Minibinder substitutions against a Pseudomonadota thioredoxin-like protein

The target is a thiol-disulfide isomerase or thioredoxin from Pseudomonadota.

Target sequence: MHSLTLTTDNRAQIAAQLAGPRWIVACLCAQWCGTCATYRATFEELAARHPDKLFVWVDIEDQADVIGELDIENFPTLLIQQDDNVAFFGTVLPDGGLAHRMVQAQQALSAEELAALSTSTPERRSWQRDSNLRTMLAS

Starting binder sequence: SPYEFPDYKFRPRKWPRSPIDFAILMLDYSDYYAEELLKRGIRDKDEARRDRNRLNQVKRVLKKYGKEEEFREQVERVERMIEEVSQ

Computed backbone of the complex, before any changes:
Amino acid sequence: MHSLTLTTDNRAQIAAQLAGPRWIVACLCAQWCGTCATYRATFEELAARHPDKLFVWVDIEDQADVIGELDIENFPTLLIQQDDNVAFFGTVLPDGGLAHRMVQAQQALSAEELAALSTSTPERRSWQRDSNLRTMLAS
Amino acid sequence: SPYEFPDYKFRPRKWPRSPIDFAILMLDYSDYYAEELLKRGIRDKDEARRDRNRLNQVKRVLKKYGKEEEFREQVERVERMIEEVSQ
């Protein structure tokens, strides 16, 4: 497995890895969800292609303490973040192509370009306020 | 979850795309799952907690899209079942 599943036991370890330049890609899903079960293989393939990044699988029913106020409106939902910059939060189609391109596009940007994008729209500003995994894990 | 109930009707060929259709599927699953536990006499605090977390997510979506009243009766019934599972 090239990804980690968020558990109560590894929250501190994962939080520590977020405190730095490493990109994290989190998938928010639930165990009973058939689309999630299908997407997990795609997520694992994406993780294998990006060994420099931390890929984390999050069950929102198990981890409600961490993400409980986050509005999840469908599955699978991706969260892509570096340090305090939330580059993406939203539902994705499970085919994997869009997620791969999003991850590559983030790496191509300078820190200044990323900062400018993170506040460029109301939606992106809401991601910074509401969807920062570092903040959620620190609670 | 350690429990396996027949759930093929909650695995649609087309996954719901709208937040409301997603919330309805999720609510129907919570309704079904709690009922199956109770029918079998299962009382399990960890499962009740997981079901409550799922139902709380449903309630947030219903509230966001102005659908709380339409589903109030079903939500309240599921809440009562979850409380019973937690006993």
């Amino acid at each position: 497995m090239h990804s980690l599943t968020l558990t109560t036991d590894n929250r501190a370890q994962i939080a520590a890895q977020l405190a730095g330049p490493r990109w994290i890609v989190a998938c928010l899903c639930a165990q009973w969800c058939g689309t999630c079960a299908t997407y997990r293989a795609t997520f694992e393939e994406l993780a294998a292609r990006h060994p420099d990044k931390l890929f984390v699988w999050v069950d929102i029913e198990d981890q409600a303490d961490v993400i409980g106020e986050l509005d999840i409106e469908n599955f699978p939902t991706l969260l892509i973040q570096q340090d305090d910059n939330v580059a993406f939060f939203g539902t994705v189609l499970p085919d994997g192509g869009l997620a791969h391109r999003m991850v590559q596009a983030q790496q191509a940007l300078s820190a200044e370009e990323l900062a400018a994008l993170s506040t460029s729209t109301p939606e992106r500003r809401s991601w910074q306020r509401d969807s920062n995994l570092r903040t959620m894990l620190a609670s | 979850s350690p429990y396996e109930f027949p759930d093929y009707k909650f695995r649609p060929r087309k996954w719901p795309r709208s937040p409301i259709d997603f919330a309805i599927l999720m609510l129907d699953y919570s309704d079904y799952y709690a009922e199956e536990l109770l029918k079998r006499g299962i009382r399990d605090k960890d499962e009740a907690r997981r079901d409550r977390n799922r139902l709380n997510q449903v309630k947030r979506v219903l509230k966001k899209y102005g659908k709380e009243e339409e589903f109030r009766e079903q939500v309240e019934r599921v809440e009562r079942m979850i409380e019973e599972v937690s006993q």

All structures and binding changes described here are predictions from a computational model, not measurements.

1. The starting binder is the first baseline. Its D21, in helix 1, makes no consistent contact with the target. Does D21→E enhance predicted affinity? Result: No, it is diminished, and D21 stays. E21 finds no lasting partner either, while binder W15 loses its packing against target W32. The longer side chain may act indirectly, though the contacts do not show how.

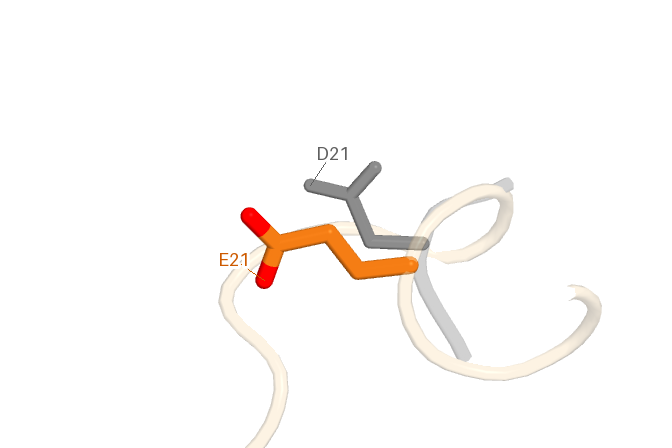
D21→E, with the old side chain gray and the new one orange; target residues, blue in close-ups, are too distant to appear here. Throughout, dashed lines are the polar contacts of just the one model drawn; a bond that most other predictions lack is treated as absent in the text.

2. Binder loop residue W15 lies against target W32, C33 and T35 and hydrogen-bonds to N74. What is the predicted binding verdict on W15→H? Result: Unfavorable, with much weaker binding, so W15 stays. Histidine touches target T35, N74 and F75 and hydrogen-bonds to the F75 backbone, but gives up W32 and C33. Its smaller ring probably cannot span the surface that tryptophan covers.

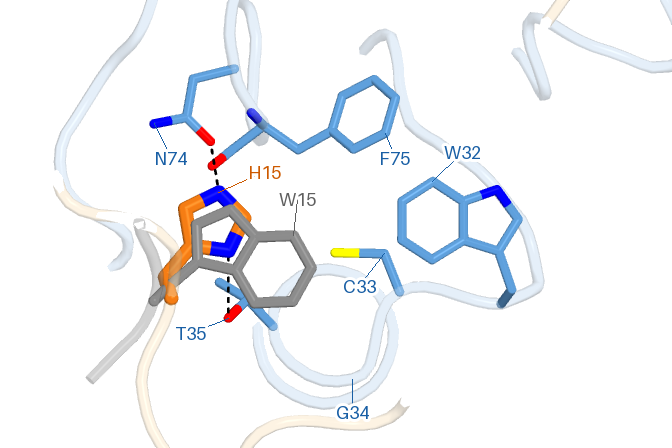
W15→H beside target W32, C33, T35, N74 and F75.

3. In binder helix 2, R60 donates a hydrogen bond to the backbone of target G68. Is the target expected to be bound less tightly after R60→Y? Result: Yes, far less tightly, and the baseline is unchanged. No reliable binding arrangement emerges. A rigid, neutral ring is plausibly a poor replacement for a flexible, positive side chain beside this acidic target loop.

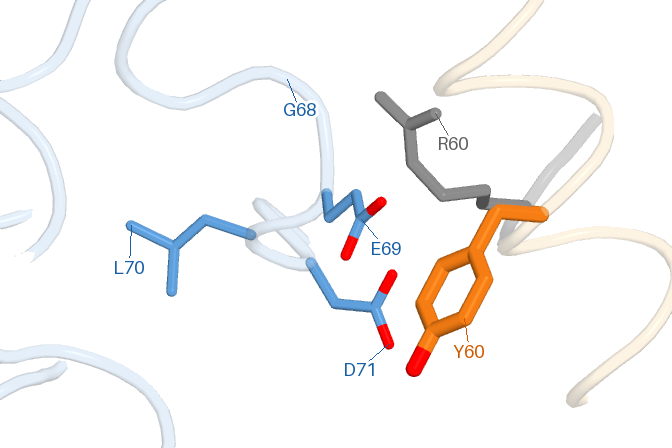
R60→Y overlaid on the baseline pose, with target G68, E69, L70 and D71.

4. Binder K64, in helix 2, rests against target E73 and forms a salt bridge with it. Is modelled complex formation favored or disfavored by K64→R? Result: Disfavored, so K64 stays. Arginine forms salt bridges with target D71 and E73, and binder R60 gains contact with target E69. These gains do not explain the outcome, although losing lysine's packing against E73 may contribute.

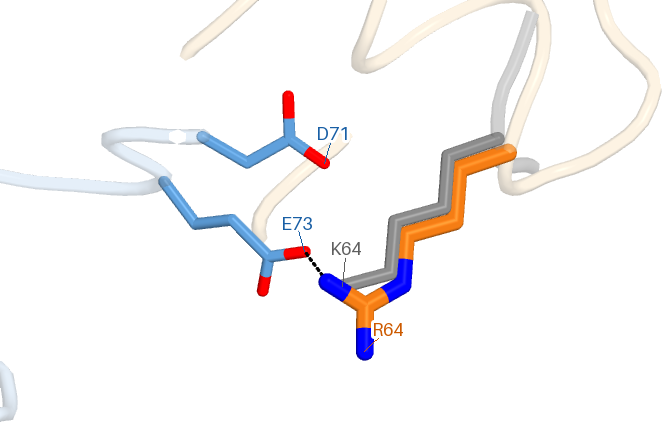
K64→R with target D71 and E73.

5. Binder K63, also in helix 2, has no persistent target contact. Is K63→R predicted to be affinity-enhancing, affinity-reducing or neutral? Result: Affinity-enhancing, and this design becomes the baseline. R63 likewise has no regular partner on the target, and binder Q57 loses its hydrogen bond to the target L70 backbone. The contacts leave the improvement unexplained.

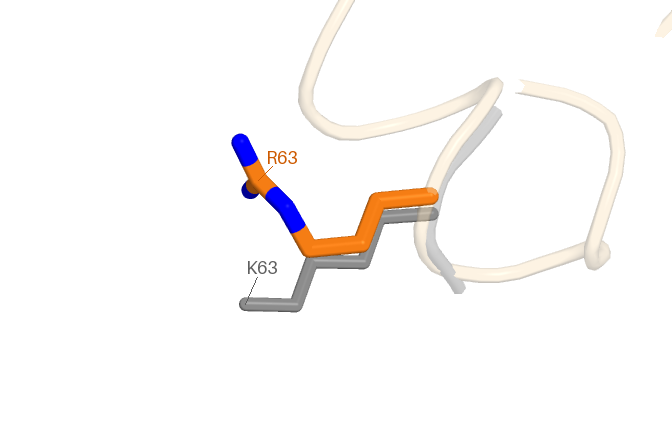
K63→R, with no target residue near enough to be drawn.

6. V61, in binder helix 2, only grazes target I72. Does the V61→L design show enhanced computed affinity over the baseline? Result: Yes, enhanced, and L61 is carried forward with R63. Leucine packs against target E73. Binder Q57 gains contact with target I60 and I72 and recovers its bond to the L70 backbone, while binder K64 loses a salt bridge to target D71. The longer nonpolar side chain probably fills space that valine leaves open.

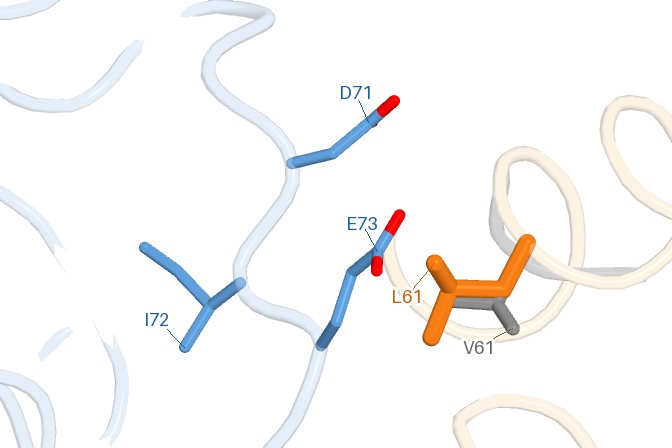
V61→L alongside target D71, I72 and E73.

7. From binder helix 1, F22 presses against target E73, N74 and F75. What is the verdict on predicted binding for F22→L? Result: Strongly unfavorable, and F22 is retained. The binder cannot be placed on the target with confidence, so leucine's contacts are unknown. Being hydrophobic seems insufficient here; the target loop may need the broad, flat face of the ring.

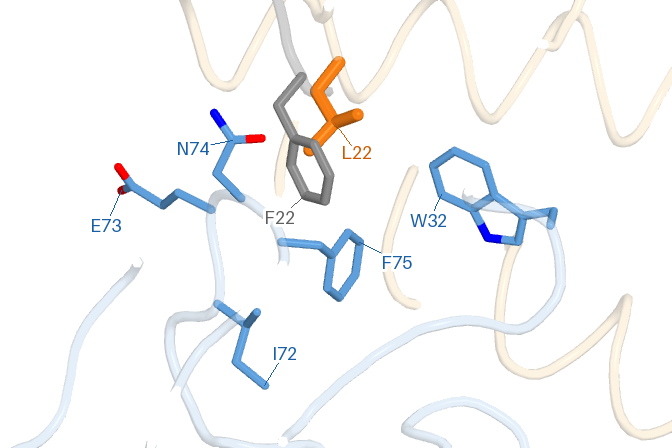
F22→L near target W32, I72, E73, N74 and F75.

8. The binder's N-terminal S1 hydrogen-bonds through its backbone to target Q31. Will the target be bound less tightly in the model after S1→N? Result: No, about equally tightly, and the baseline keeps S1. Asparagine only brushes Q31, while binder R49 gains a salt bridge with target D62. The changes may offset each other, or this end of the chain may simply contribute little.

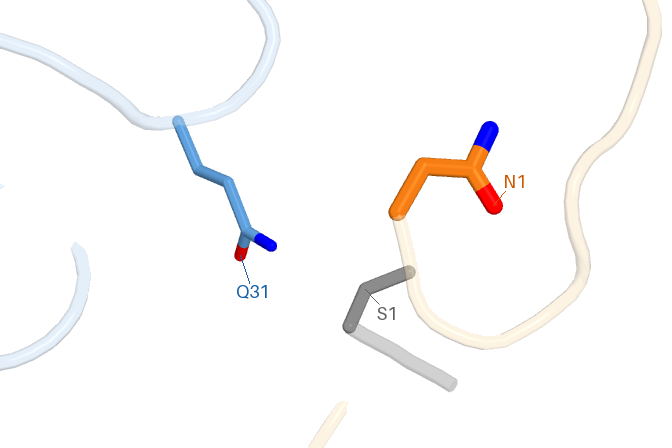
S1→N next to target Q31.

9. Binder Y65, in helix 2, both leans on target E73 and hydrogen-bonds to it. Does the prediction favor or disfavor complex formation after Y65→R? Result: It is heavily disfavored, and Y65 stays. Despite its complementary charge, arginine makes no stable target contact, and the binder shifts. Binder P16, R17 and S18 gain contacts with target W32, F75 and N74, respectively, but binder S1 lets go of target Q31, and binder W15 of target C33 and T35. Tyrosine's hold on E73 may help position the whole binder.

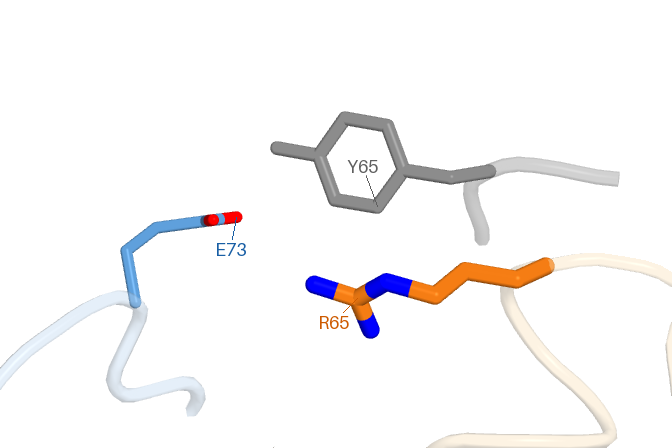
Y65→R with target E73.

10. Y65→F keeps the binder ring that lies against target E73 but removes the hydroxyl that bonds to it. Does this substitution enhance predicted affinity, reduce it or leave it alone? Result: It reduces it greatly, and the baseline stands. F65 scarcely reaches E73, binder Q57 loses its packing with target I72, and binder R60 its packing with target E69. Together with the arginine result, this suggests that the position needs a hydrogen-bond donor held in place by a ring.

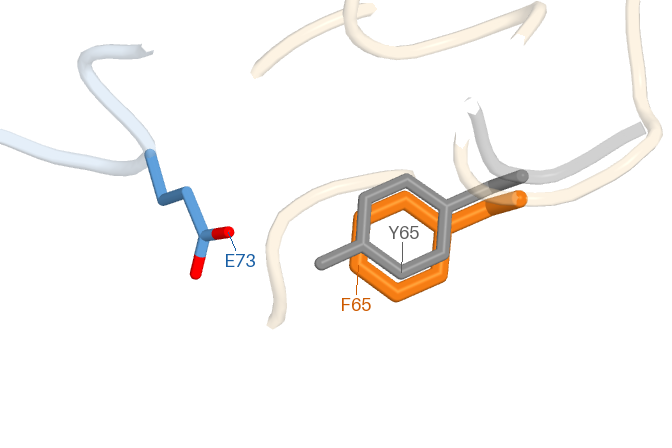
Y65→F with target E73.

11. Y29, in binder helix 1, sits against target W32. Does Y29→V improve on the baseline's predicted affinity? Result: Yes, and V29 joins L61 and R63 in the baseline. Valine still touches W32, and binder Y33 now does too. Binder R11 gains a hydrogen bond to target T38, and binder L61 gains packing against target D71. A smaller side chain may let the binder settle more closely around the bulky tryptophan.

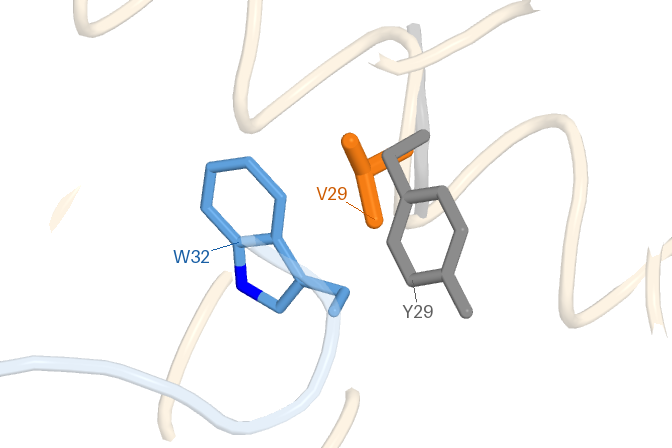
Y29→V beside target W32.

12. Binder N53, in helix 2, hydrogen-bonds to the backbone of target E61 and nestles against E61 and A64. What is the computed binding verdict on N53→K? Result: Unfavorable by a wide margin, so N53 stays. The model yields no dependable placement for this design. Although the nearby target surface is acidic, lysine is probably too long to reproduce the close fit of the short amide.

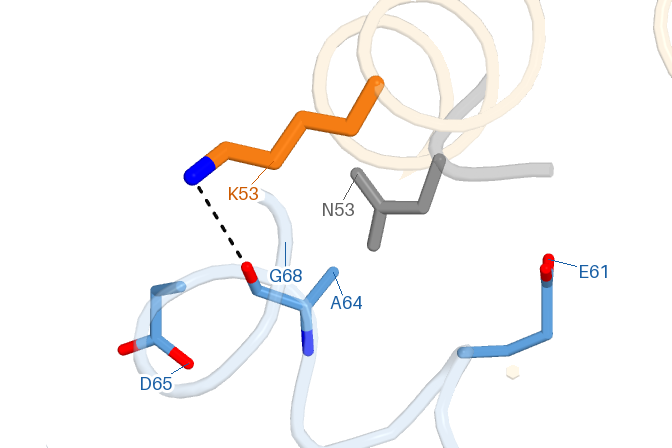
N53→K among target E61, A64, D65 and G68.

13. Q57, in binder helix 2, contacts target I60 and I72 and hydrogen-bonds to the backbones of L70 and I72. Is looser binding predicted after Q57→F? Result: No, it is about as tight, and the substitution is not carried forward. Phenylalanine lies against target I60 and G68. Binder R60 swaps its salt bridge from target D71 to E69, binder R11 loses its bond to target T38, and binder L61 loses contact with target D71. Nonpolar packing by the ring may roughly repay the lost hydrogen bonds.

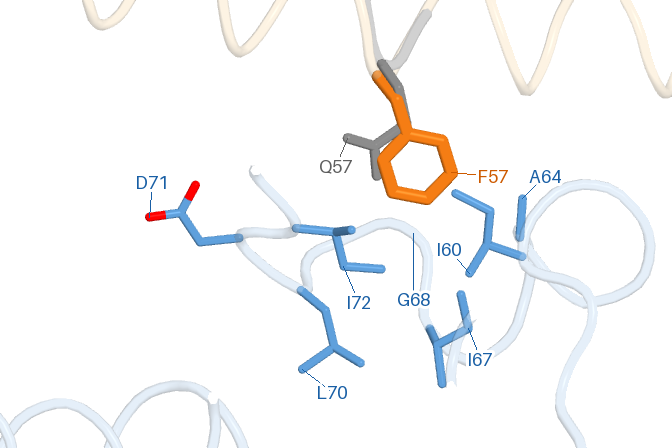
Q57→F with surrounding target residues including I60, G68, L70 and I72.

14. Binder L61, in helix 2, is in contact with target D71 and E73. Is complex formation expected to be favored or disfavored by L61→E? Result: Sharply disfavored, and L61 remains. No trustworthy bound structure is obtained. The likely cause is repulsion from placing a negative charge next to two acidic residues, a penalty that neither valine nor leucine pays.

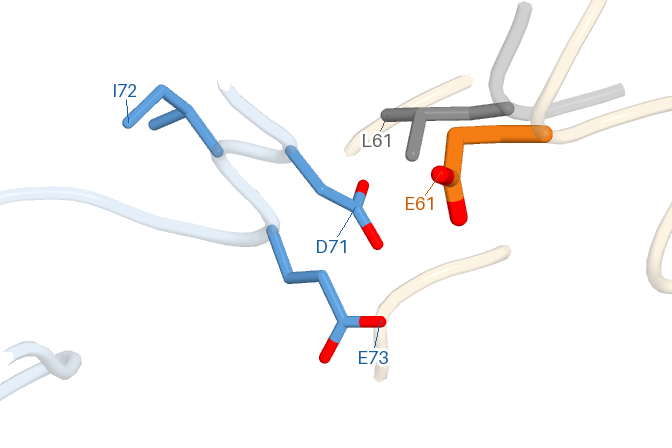
L61→E beside target D71, I72 and E73.

15. Q57→V replaces the binder glutamine that touches target I60 and I72 and bonds to the L70 and I72 backbones. Is its predicted effect affinity-enhancing, affinity-reducing or neutral? Result: Roughly neutral, and the baseline keeps Q57. Valine makes only glancing contact with I60 and I72. Binder F10 and W15 gain packing with target W32 and F75, respectively, and binder R49 bonds to the target D62 backbone, while binder R60 and L61 lose packing with target E69 and D71. As with phenylalanine, compensating contacts may make glutamine's hydrogen bonds dispensable.

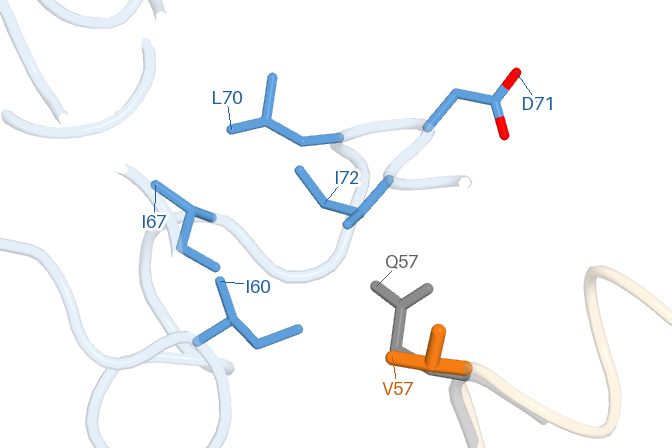
Q57→V with target I60, I67, L70, D71 and I72.

16. R50, in binder helix 2, lies along target E61 and forms a salt bridge with D62. What is the modelled binding verdict on R50→Y? Result: Unfavorable, with far weaker binding, so R50 stays. The position of the binder becomes uncertain. Tyrosine cannot supply a positive charge, which this acidic patch probably rewards.

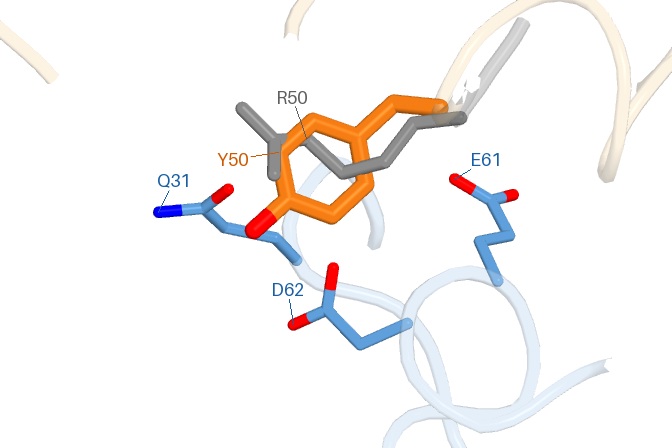
R50→Y overlaid on the baseline pose, with target Q31, E61 and D62.

The best design overall is Y29→V/V61→L/K63→R. It is predicted to bind far better than the starting binder, and its interface is modelled with confidence.

Final binder sequence: SPYEFPDYKFRPRKWPRSPIDFAILMLDVSDYYAEELLKRGIRDKDEARRDRNRLNQVKRLLRKYGKEEEFREQVERVERMIEEVSQ

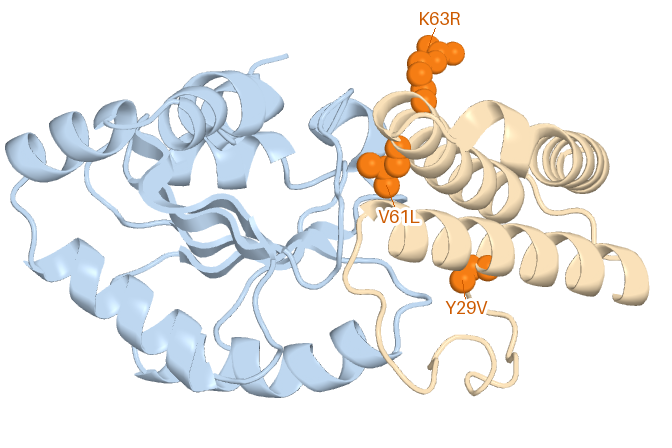
The final complex, with the target pale blue, the binder pale orange and the side chains from Y29→V/V61→L/K63→R as orange spheres.

For this target, the predictions favor a largely nonpolar cradle around W32, formed by binder W15, L25, M26, V29 and Y33 together with R54. Large aromatic side chains are preferred at binder positions 15 and 22, which also meet target N74 and F75. At position 29, compact valine does better than tyrosine.

Along the acidic target surface from E61 to E73, the predictions favor a particular mix on binder helix 2: positive R50 at target D62, the short amide of N53 at the target E61 backbone, and positive R60 at target G68, E69 and D71. Around target E73, they favor nonpolar L61, lysine over arginine at 64, and Y65 with its hydroxyl. Binder R63 and D21 are preferred to the alternatives tried despite lacking consistent target contacts, while positions 1 and 57 tolerate the substitutions tested.

The predictions argue against shrinking binder W15 or F22, replacing R50 or R60 with tyrosine, removing the Y65 hydroxyl, or placing an acid at 61. They also caution against adding positive charge merely because the target surface is acidic: at binder positions 53 and 65, a neutral hydrogen-bonding side chain that fits does far better.